# Nanobody edits against ribosomal protein uS15

The target is uS15, a protein of the small ribosomal subunit, from Thermomicrobium roseum. The site is almost entirely helical and mixes hydrophobic side chains with polar and charged ones.

Target sequence: MALYKAQKAAIIEQFRQHENDTGSTEVQVALLTERINILTEHLREHKHDYHSRRGLMKLVGQRRRLLRYLKRTDAQRYQALIQRLGLRG

Starting nanobody (VHH): QVQLQESGGGLVQAGGSLRLSCTTSGFTYNLYIISWFRQAPGEEREFVGAIRWNGVPLDYADSVKGRFTISRDNAKNTFYLQMNSLKTEDTAVYYCAKGSILLDPRDPNAIDYWGQGTQVTVSS

Modelled complex:
């Protein structure tokens, strides 16, 4: 349930056009959030797909670790990102 | 190809209301922010408000807070700007705009795509 290659490239390109040195964490969180949302919708219809469910939990853990890192190192960027994504650290 | 098209502008009396629409198409990324900006003659584009892709409002300019509301339809391809208690100072061309979730939606330089604009004229 990963993003299509072309969709992933488009996301990275848009972020690179507007990013500077601090953008790689936010880009990773955004990509993970897109994948998490897609996989969550998939699992609503395929509730017993245990392989995809395990994959979802891995993605959620990865995003949580990145968000925790961003919160420790730059609280202002962290707050802006979670507000724009609608997340709670 | 990403497109945004505004509609619903017109002439309205001060104190009146108007609802603008922004029809979107061609988006290849599901996480984005839709912003409304406005531009009076001879002025720079001014931020009005922003809403996340999922229909939850993110922010409003202080000058419109309490009077304007941004929303999204159930079809998820149209965003609205409801403008109440209009003032002559609200006269402007209104733009909807698509930006990245990584950038400040208040900054016009952070916007990826702009609509063509729709004129709102508030007469006293």
């Amino acid at each position: 349930m990963a993003l299509y290659k072309a969709q992933k490239a488009a996301i990275i390109e848009q972020f690179r056009q507007h990013e500077n040195d601090t953008g790689s964490t936010e880009v990773q969180v955004a990509l993970l959030t897109e994948r998490i949302n897609i996989l969550t919708e998939h699992l609503r219809e395929h509730k017993h797909d245990y392989h995809s469910r395990r994959g979802l939990m891995k993605l959620v853990g990865q995003r949580r670790r990145l968000l925790r890192y961003l919160k420790r190192t730059d609280a202002q960027r962290y707050q802006a990102l979670i507000q724009r994504l609608g997340l709670r650290g | 190809q990403v497109q945004l098209q505004e509609s619903g502008g017109g002439l309205v009396q001060a104190g009146g209301s108007l609802r603008l629409s922004c029809t979107t198409s061609g988006f290849t990324y599901n996480l984005y922010i839709i912003s409304w900006f406005r531009q009076a003659p001879g002025e720079e584009r001014e931020f009005v408000g922003a809403i996340r892709w999922n229909g939850v409002p993110l922010d409003y300019a202080d000058s419109v807070k309490g009077r304007f509301t941004i929303s999204r339809d159930n079809a998820k391809n149209t965003f609205y700007l409801q403008m109440n208690s209009l003032k002559t100072e609200d006269t402007a061309v209104y733009y909807c705009a698509k930006g990245s979730i990584l950038l400040d939606p208040r900054d016009p330089n952070a916007i990826d795509y702009w609509g063509q604009g729709t004129q709102v004229t508030v007469s006293s």

Residues are numbered sequentially along each chain, not by an antibody scheme. None of these binders has been made or assayed, so all structures and outcomes are predictions.

At the start, the binder's CDR1 loop lies against target I11, T33, E34 and R84, and CDR2 meets target Q83 to G86. CDR3 covers target F15, H18, E26, V27, A30 and L85, with backbone hydrogen bonds to target R84. Each trial edits the reference, meaning the best design so far, and is compared with it.

Trial 1. Y29N and L103R together make predicted binding stronger. In CDR1, the smaller asparagine rests on target Q14, whereas the tyrosine lies on target I11. In CDR3, arginine keeps the leucine's packing on target H18 and its backbone hydrogen bond to target R84, and adds a hydrogen bond to that histidine. The polar contact plausibly helps, though neither edit is isolated. Both enter the reference.

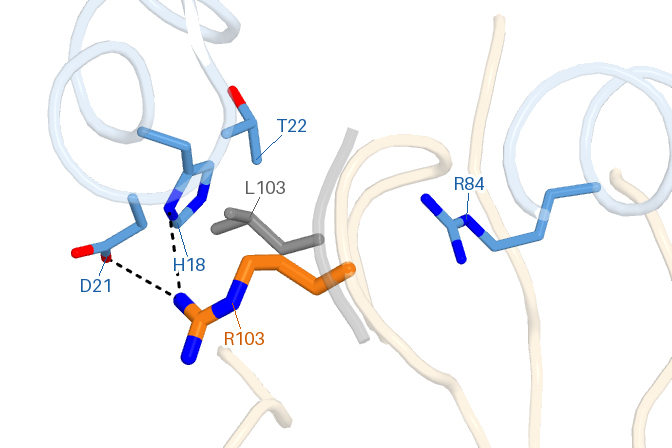
L103R beside target H18, D21, T22 and R84, with the old side chain gray, the new one orange and target residues blue. Only one of the repeated predictions is pictured each time, with dashes for its possible hydrogen bonds; the text goes by what most predictions agree on, which may be fewer bonds.

Trial 2. With I33A and R103L, predicted binding is much weaker. In the reference, binder I33 lies against target R84 and binder R103 hydrogen-bonds to target H18; the variant cannot be placed reliably. Alanine offers less packing surface, and leucine has no polar tip, so either loss may contribute.

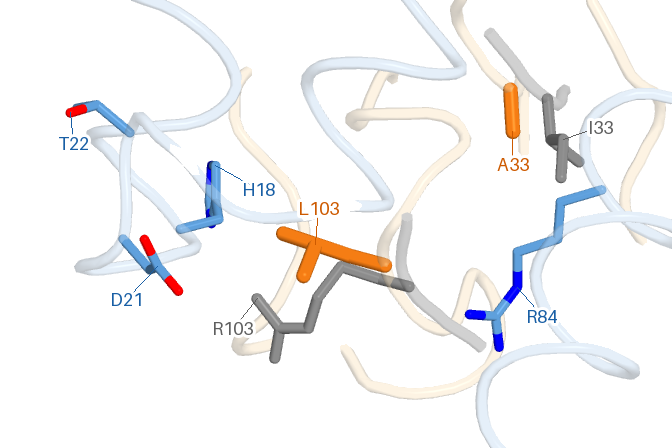
R103L and I33A, shown with target H18, D21, T22 and R84.

Trial 3. T28L alone, in CDR1, gives much weaker predicted binding. The threonine only grazes target A10 and Q14, and the leucine variant has no dependable bound structure. A small hydroxyl-bearing residue becomes a larger hydrocarbon, but such faint contacts do not explain the size of the loss.

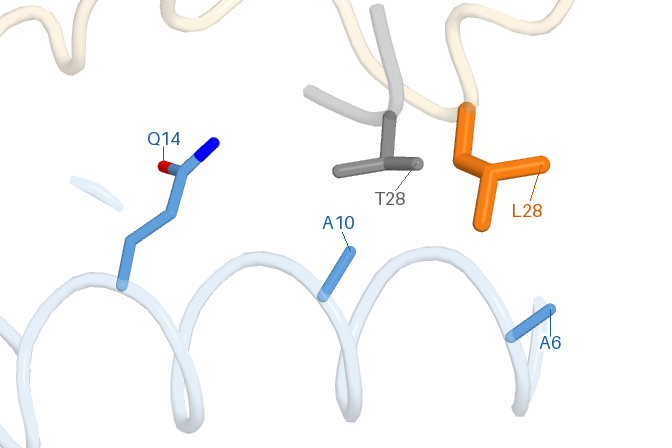
T28L near target A6, A10 and Q14.

Trial 4. W53G and L102I leave predicted binding far weaker. Binder W53, in CDR2, covers target L85, while binder L102 fits against target F15, T22, E26 and V27 and bonds through its backbone to target R84. The variant's position is uncertain. Glycine removes an aromatic surface and isoleucine moves a branch toward the backbone; either could spoil the packing.

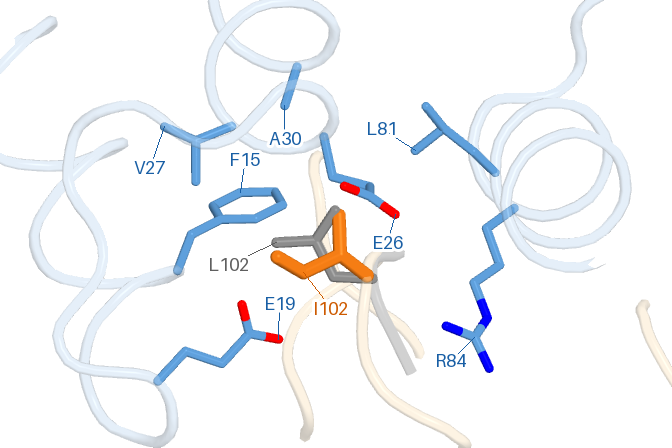
L102I among target F15, E26, V27, A30 and R84.

Trial 5. L31R is paired with D104E, and predicted binding is much weaker. Binder L31 sits against target T33 and E34, whereas binder D104 hardly reaches target R84. No trustworthy complex emerges. Position 31 is the likelier cause given its closer contact, and a nearby target glutamate is evidently no guarantee that arginine will suit it.

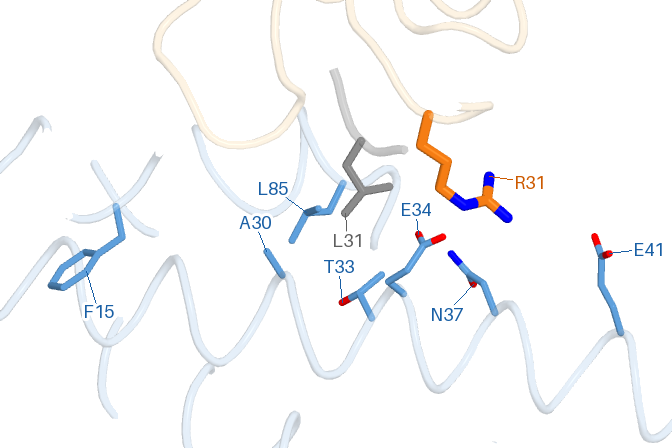
L31R with target A30, T33, E34 and N37.

Trial 6. After T28I and I101L, predicted binding is far weaker. Binder T28 is peripheral, but binder I101 nestles against target F15 and L85 and makes a backbone hydrogen bond to target R84. The new contacts cannot be assigned. Leucine preserves hydrophobicity, so shape may matter at 101, although the edit at 28 could also account for the loss.

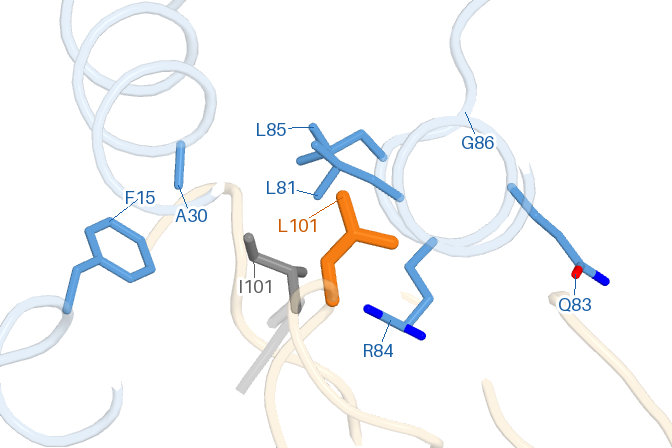
I101L overlaid on the reference pose, near target F15, A30, R84 and L85.

Trial 7. L31I makes predicted binding stronger. Isoleucine retains the packing on target T33 and E34 and the backbone hydrogen bond to the latter, and also reaches target N37. Elsewhere, binder L102 gains contact with target H18, and binder L58 loses target Q83. The isomers differ only in branching, which suggests a better fit to this helix. The edit is carried forward.

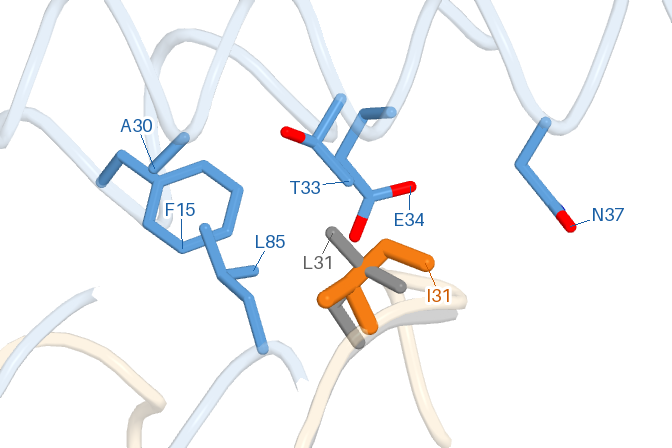
L31I alongside target T33, E34 and N37.

Trial 8. Combining N30D with P105I yields much weaker predicted binding. Binder N30 hydrogen-bonds to target E34 through both side chain and backbone, and binder P105 leans on target R84. The variant finds no convincing placement. Aspartate would replace a hydrogen-bond donor with a negative charge beside a glutamate, while losing proline may loosen CDR3.

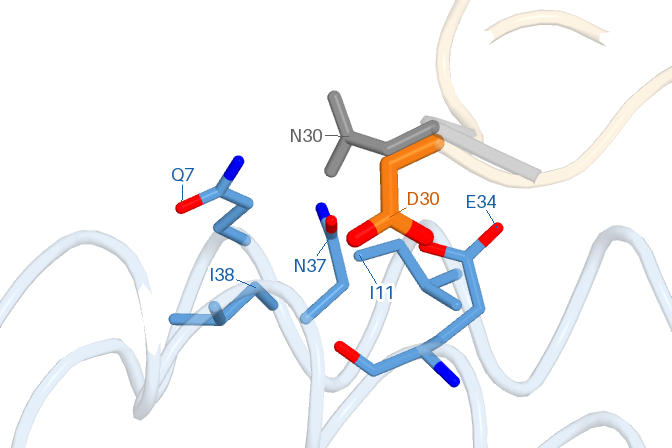
N30D superimposed on the reference pose, with target I11, E34, N37 and I38.

Trial 9. With I101N alone, predicted binding is far weaker. The isoleucine contacts target A30 and L85, and no reliable arrangement is found for its replacement. Asparagine is fairly similar in size but polar, so the likely problem is an amide giving up water to face hydrocarbon side chains that cannot bond with it.

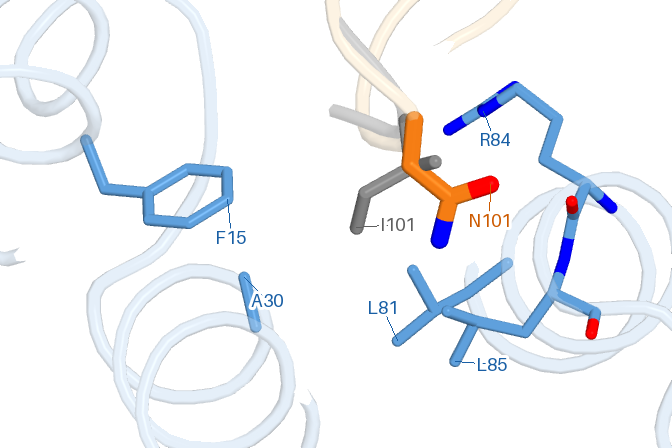
I101N laid over the reference pose, among target F15, A30, L81 and L85.

Trial 10. R52Y, in CDR2, results in much weaker predicted binding. The arginine hydrogen-bonds to the backbone of target Q83 and R84 and touches target G86, where a helix gives way to a loop. The tyrosine variant's binding mode is unresolved. Exposed carbonyls at a helix end suit a flexible, positive donor, which a rigid phenol probably cannot imitate.

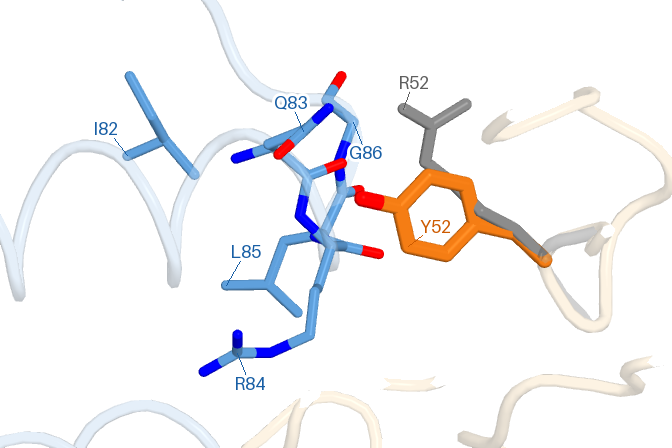
R52Y on the reference pose, beside target Q83, R84 and G86.

Trial 11. L58I and D112Y make predicted binding much weaker. Binder position 58 goes from resting on target R84 to merely brushing it. Binder Y112 trades the aspartate's hydrogen bond to target H18 for one to that residue's backbone, packs against it and bonds to target E19. Elsewhere, binder N30 loses a hydrogen bond to target E34, binder L102 its contact with target H18, and binder R103 a salt bridge to target D21. These losses appear to outweigh the local gains.

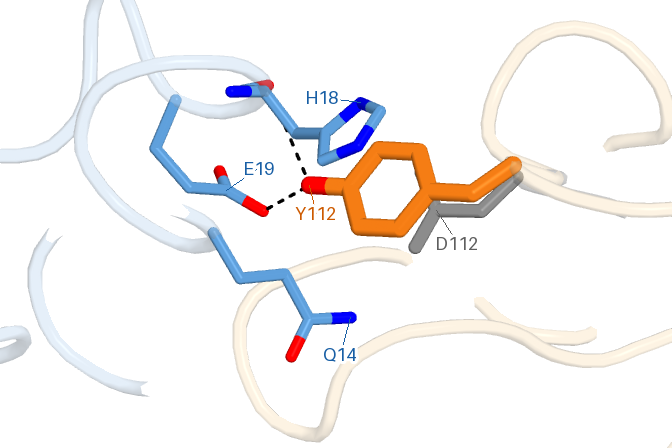
D112Y with target Q14, H18 and E19.

Trial 12. T28L comes with R106L, and predicted binding is stronger. Binder L28 packs against target Q14, replacing a hydrogen bond that threonine makes in this reference. Binder position 106 goes from skimming target Q83 to having no persistent contact. Binder N29 gains packing on target I11, while binder L102 leaves target H18. Since T28L alone is harmful in trial 3, its effect seems to depend on R106L, the intervening L31I or both; the contacts do not show how. Both edits join the reference.

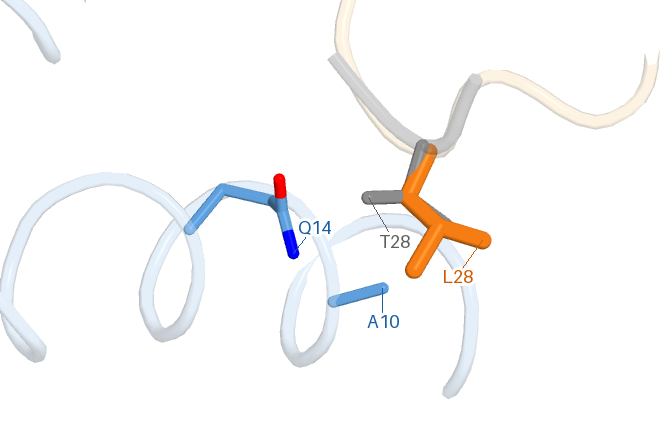
T28L next to target A10 and Q14.

Trial 13. With P105M and D112H, both in CDR3, predicted binding becomes far weaker. The reference has proline against target R84 and aspartate hydrogen-bonded to target H18, but the variant's contacts are too uncertain to read. Methionine lacks proline's backbone restraint and histidine lacks aspartate's negative charge, and either difference may matter.

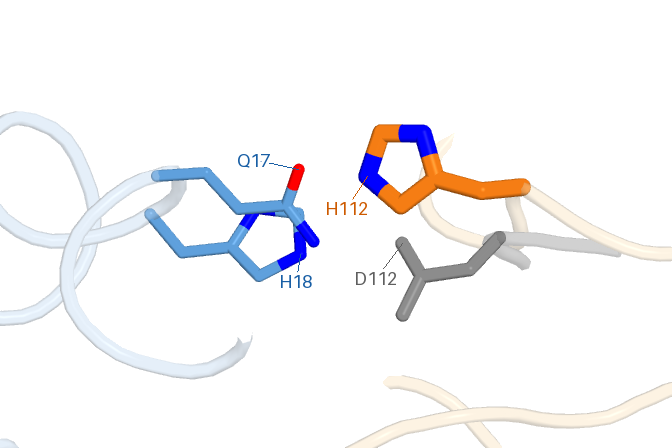
D112H overlaid on the reference pose, near target Q17 and H18.

Trial 14. I33W plus I101T gives much weaker predicted binding. Binder I33 now has only marginal contact with target R84, while binder I101 lies against target F15, A30 and L85. No clear bound structure results. A smaller, more polar residue at 101 would plausibly share the problem in trial 9, though the bulky tryptophan could also crowd its neighbors.

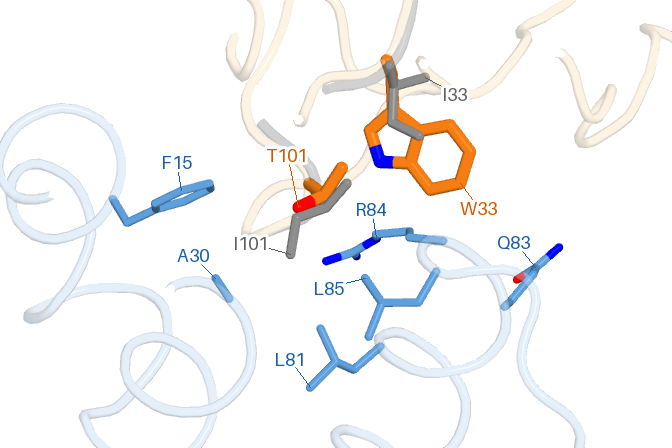
I101T and I33W on the reference pose, with target F15, A30, R84 and L85.

Trial 15. Following I31G and D104Y, predicted binding is far weaker. Binder I31 spans target T33, E34 and N37, and binder D104 scarcely meets target R84. The variant has no credible placement. Glycine removes the side chain favored in trial 7 and may make CDR1 floppier, but the tyrosine's share is unknown.

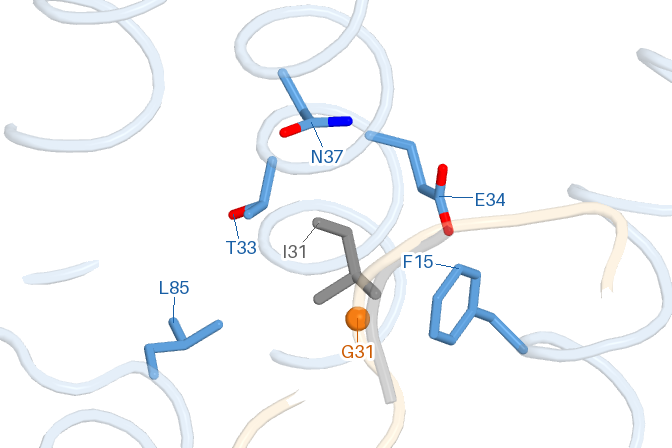
I31G superimposed on the reference pose, beside target T33, E34 and N37.

Trial 16. I101D and R103S lead to much weaker predicted binding. The original residues contact the hydrophobic patch around target F15 and target H18, respectively; where their replacements sit is unclear. Burying aspartate's charge in that patch is probably costly, and serine may be too short to reach the histidine.

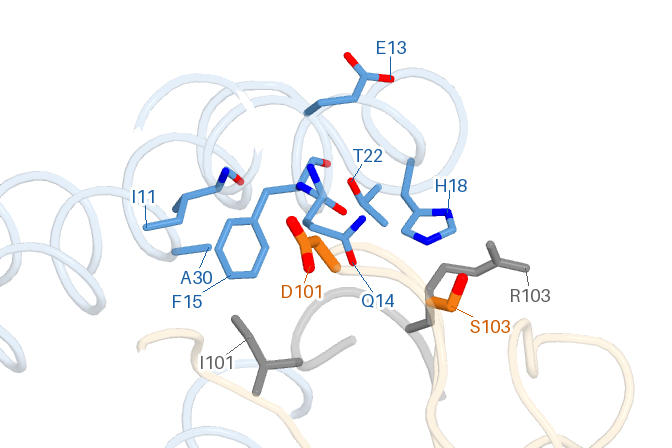
I101D and R103S laid over the reference pose, with target F15, H18, T22 and A30.

Trial 17. When I31R accompanies S100L, predicted binding is much weaker. Binder I31 packs along the target helix bearing T33 and N37, while binder S100 lightly touches target F15 and H18. The edited complex cannot be modelled with confidence. As in trial 5, a long, charged residue may fit poorly at 31, but neither trial isolates it, and leucine could crowd position 100.

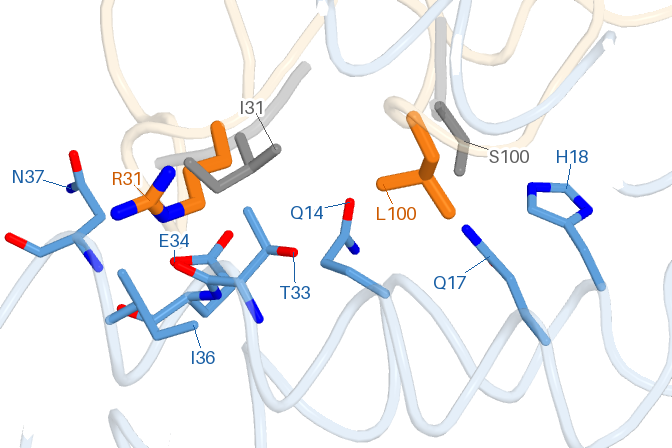
I31R and S100L on the reference pose, near target H18, T33, E34 and N37.

The best design overall comes from trial 12 and carries T28L, Y29N, L31I, L103R and R106L. Its predicted binding is far stronger than that of the starting nanobody, and its interface is modelled with confidence.

Final sequence: QVQLQESGGGLVQAGGSLRLSCTTSGFLNNIYIISWFRQAPGEEREFVGAIRWNGVPLDYADSVKGRFTISRDNAKNTFYLQMNSLKTEDTAVYYCAKGSILRDPLDPNAIDYWGQGTQVTVSS

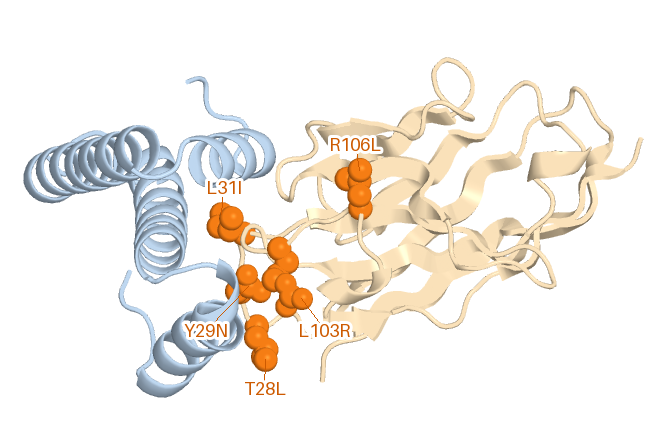
The final complex, with the target pale blue, the binder pale orange and side chains that differ from the start as orange spheres.

Against this target, the predictions favor a CDR3 whose backbone at 101 to 103 hydrogen-bonds to target R84. Binder I101 and L102 supply branched hydrocarbon for the patch formed by target F15, V27, A30 and L85. Around them, binder R103 and D112 provide hydrogen bonds to target H18, binder K98 bonds to target Q14, and binder P105 rests on target R84.

In CDR1, they favor isoleucine at 31 against target T33, E34 and N37, and neutral amides at 29 and 30 that bond to target E34. Leucine at 28 is supported only alongside binder I31 and L106. In CDR2, they favor arginine at 52 for the target's helix end, with binder W53 and L58 covering target L85 and R84.

The clearest things to avoid, as computed from single edits, are a polar amide at binder position 101, tyrosine at 52 and T28L without its accompanying changes. Paired edits also caution against arginine or glycine at 31, an acid at 30, and replacing binder I33, W53, P105 or D112. Even swaps between leucine and isoleucine should not be assumed neutral, because the modelled interface appears sensitive to shape as well as hydrophobicity.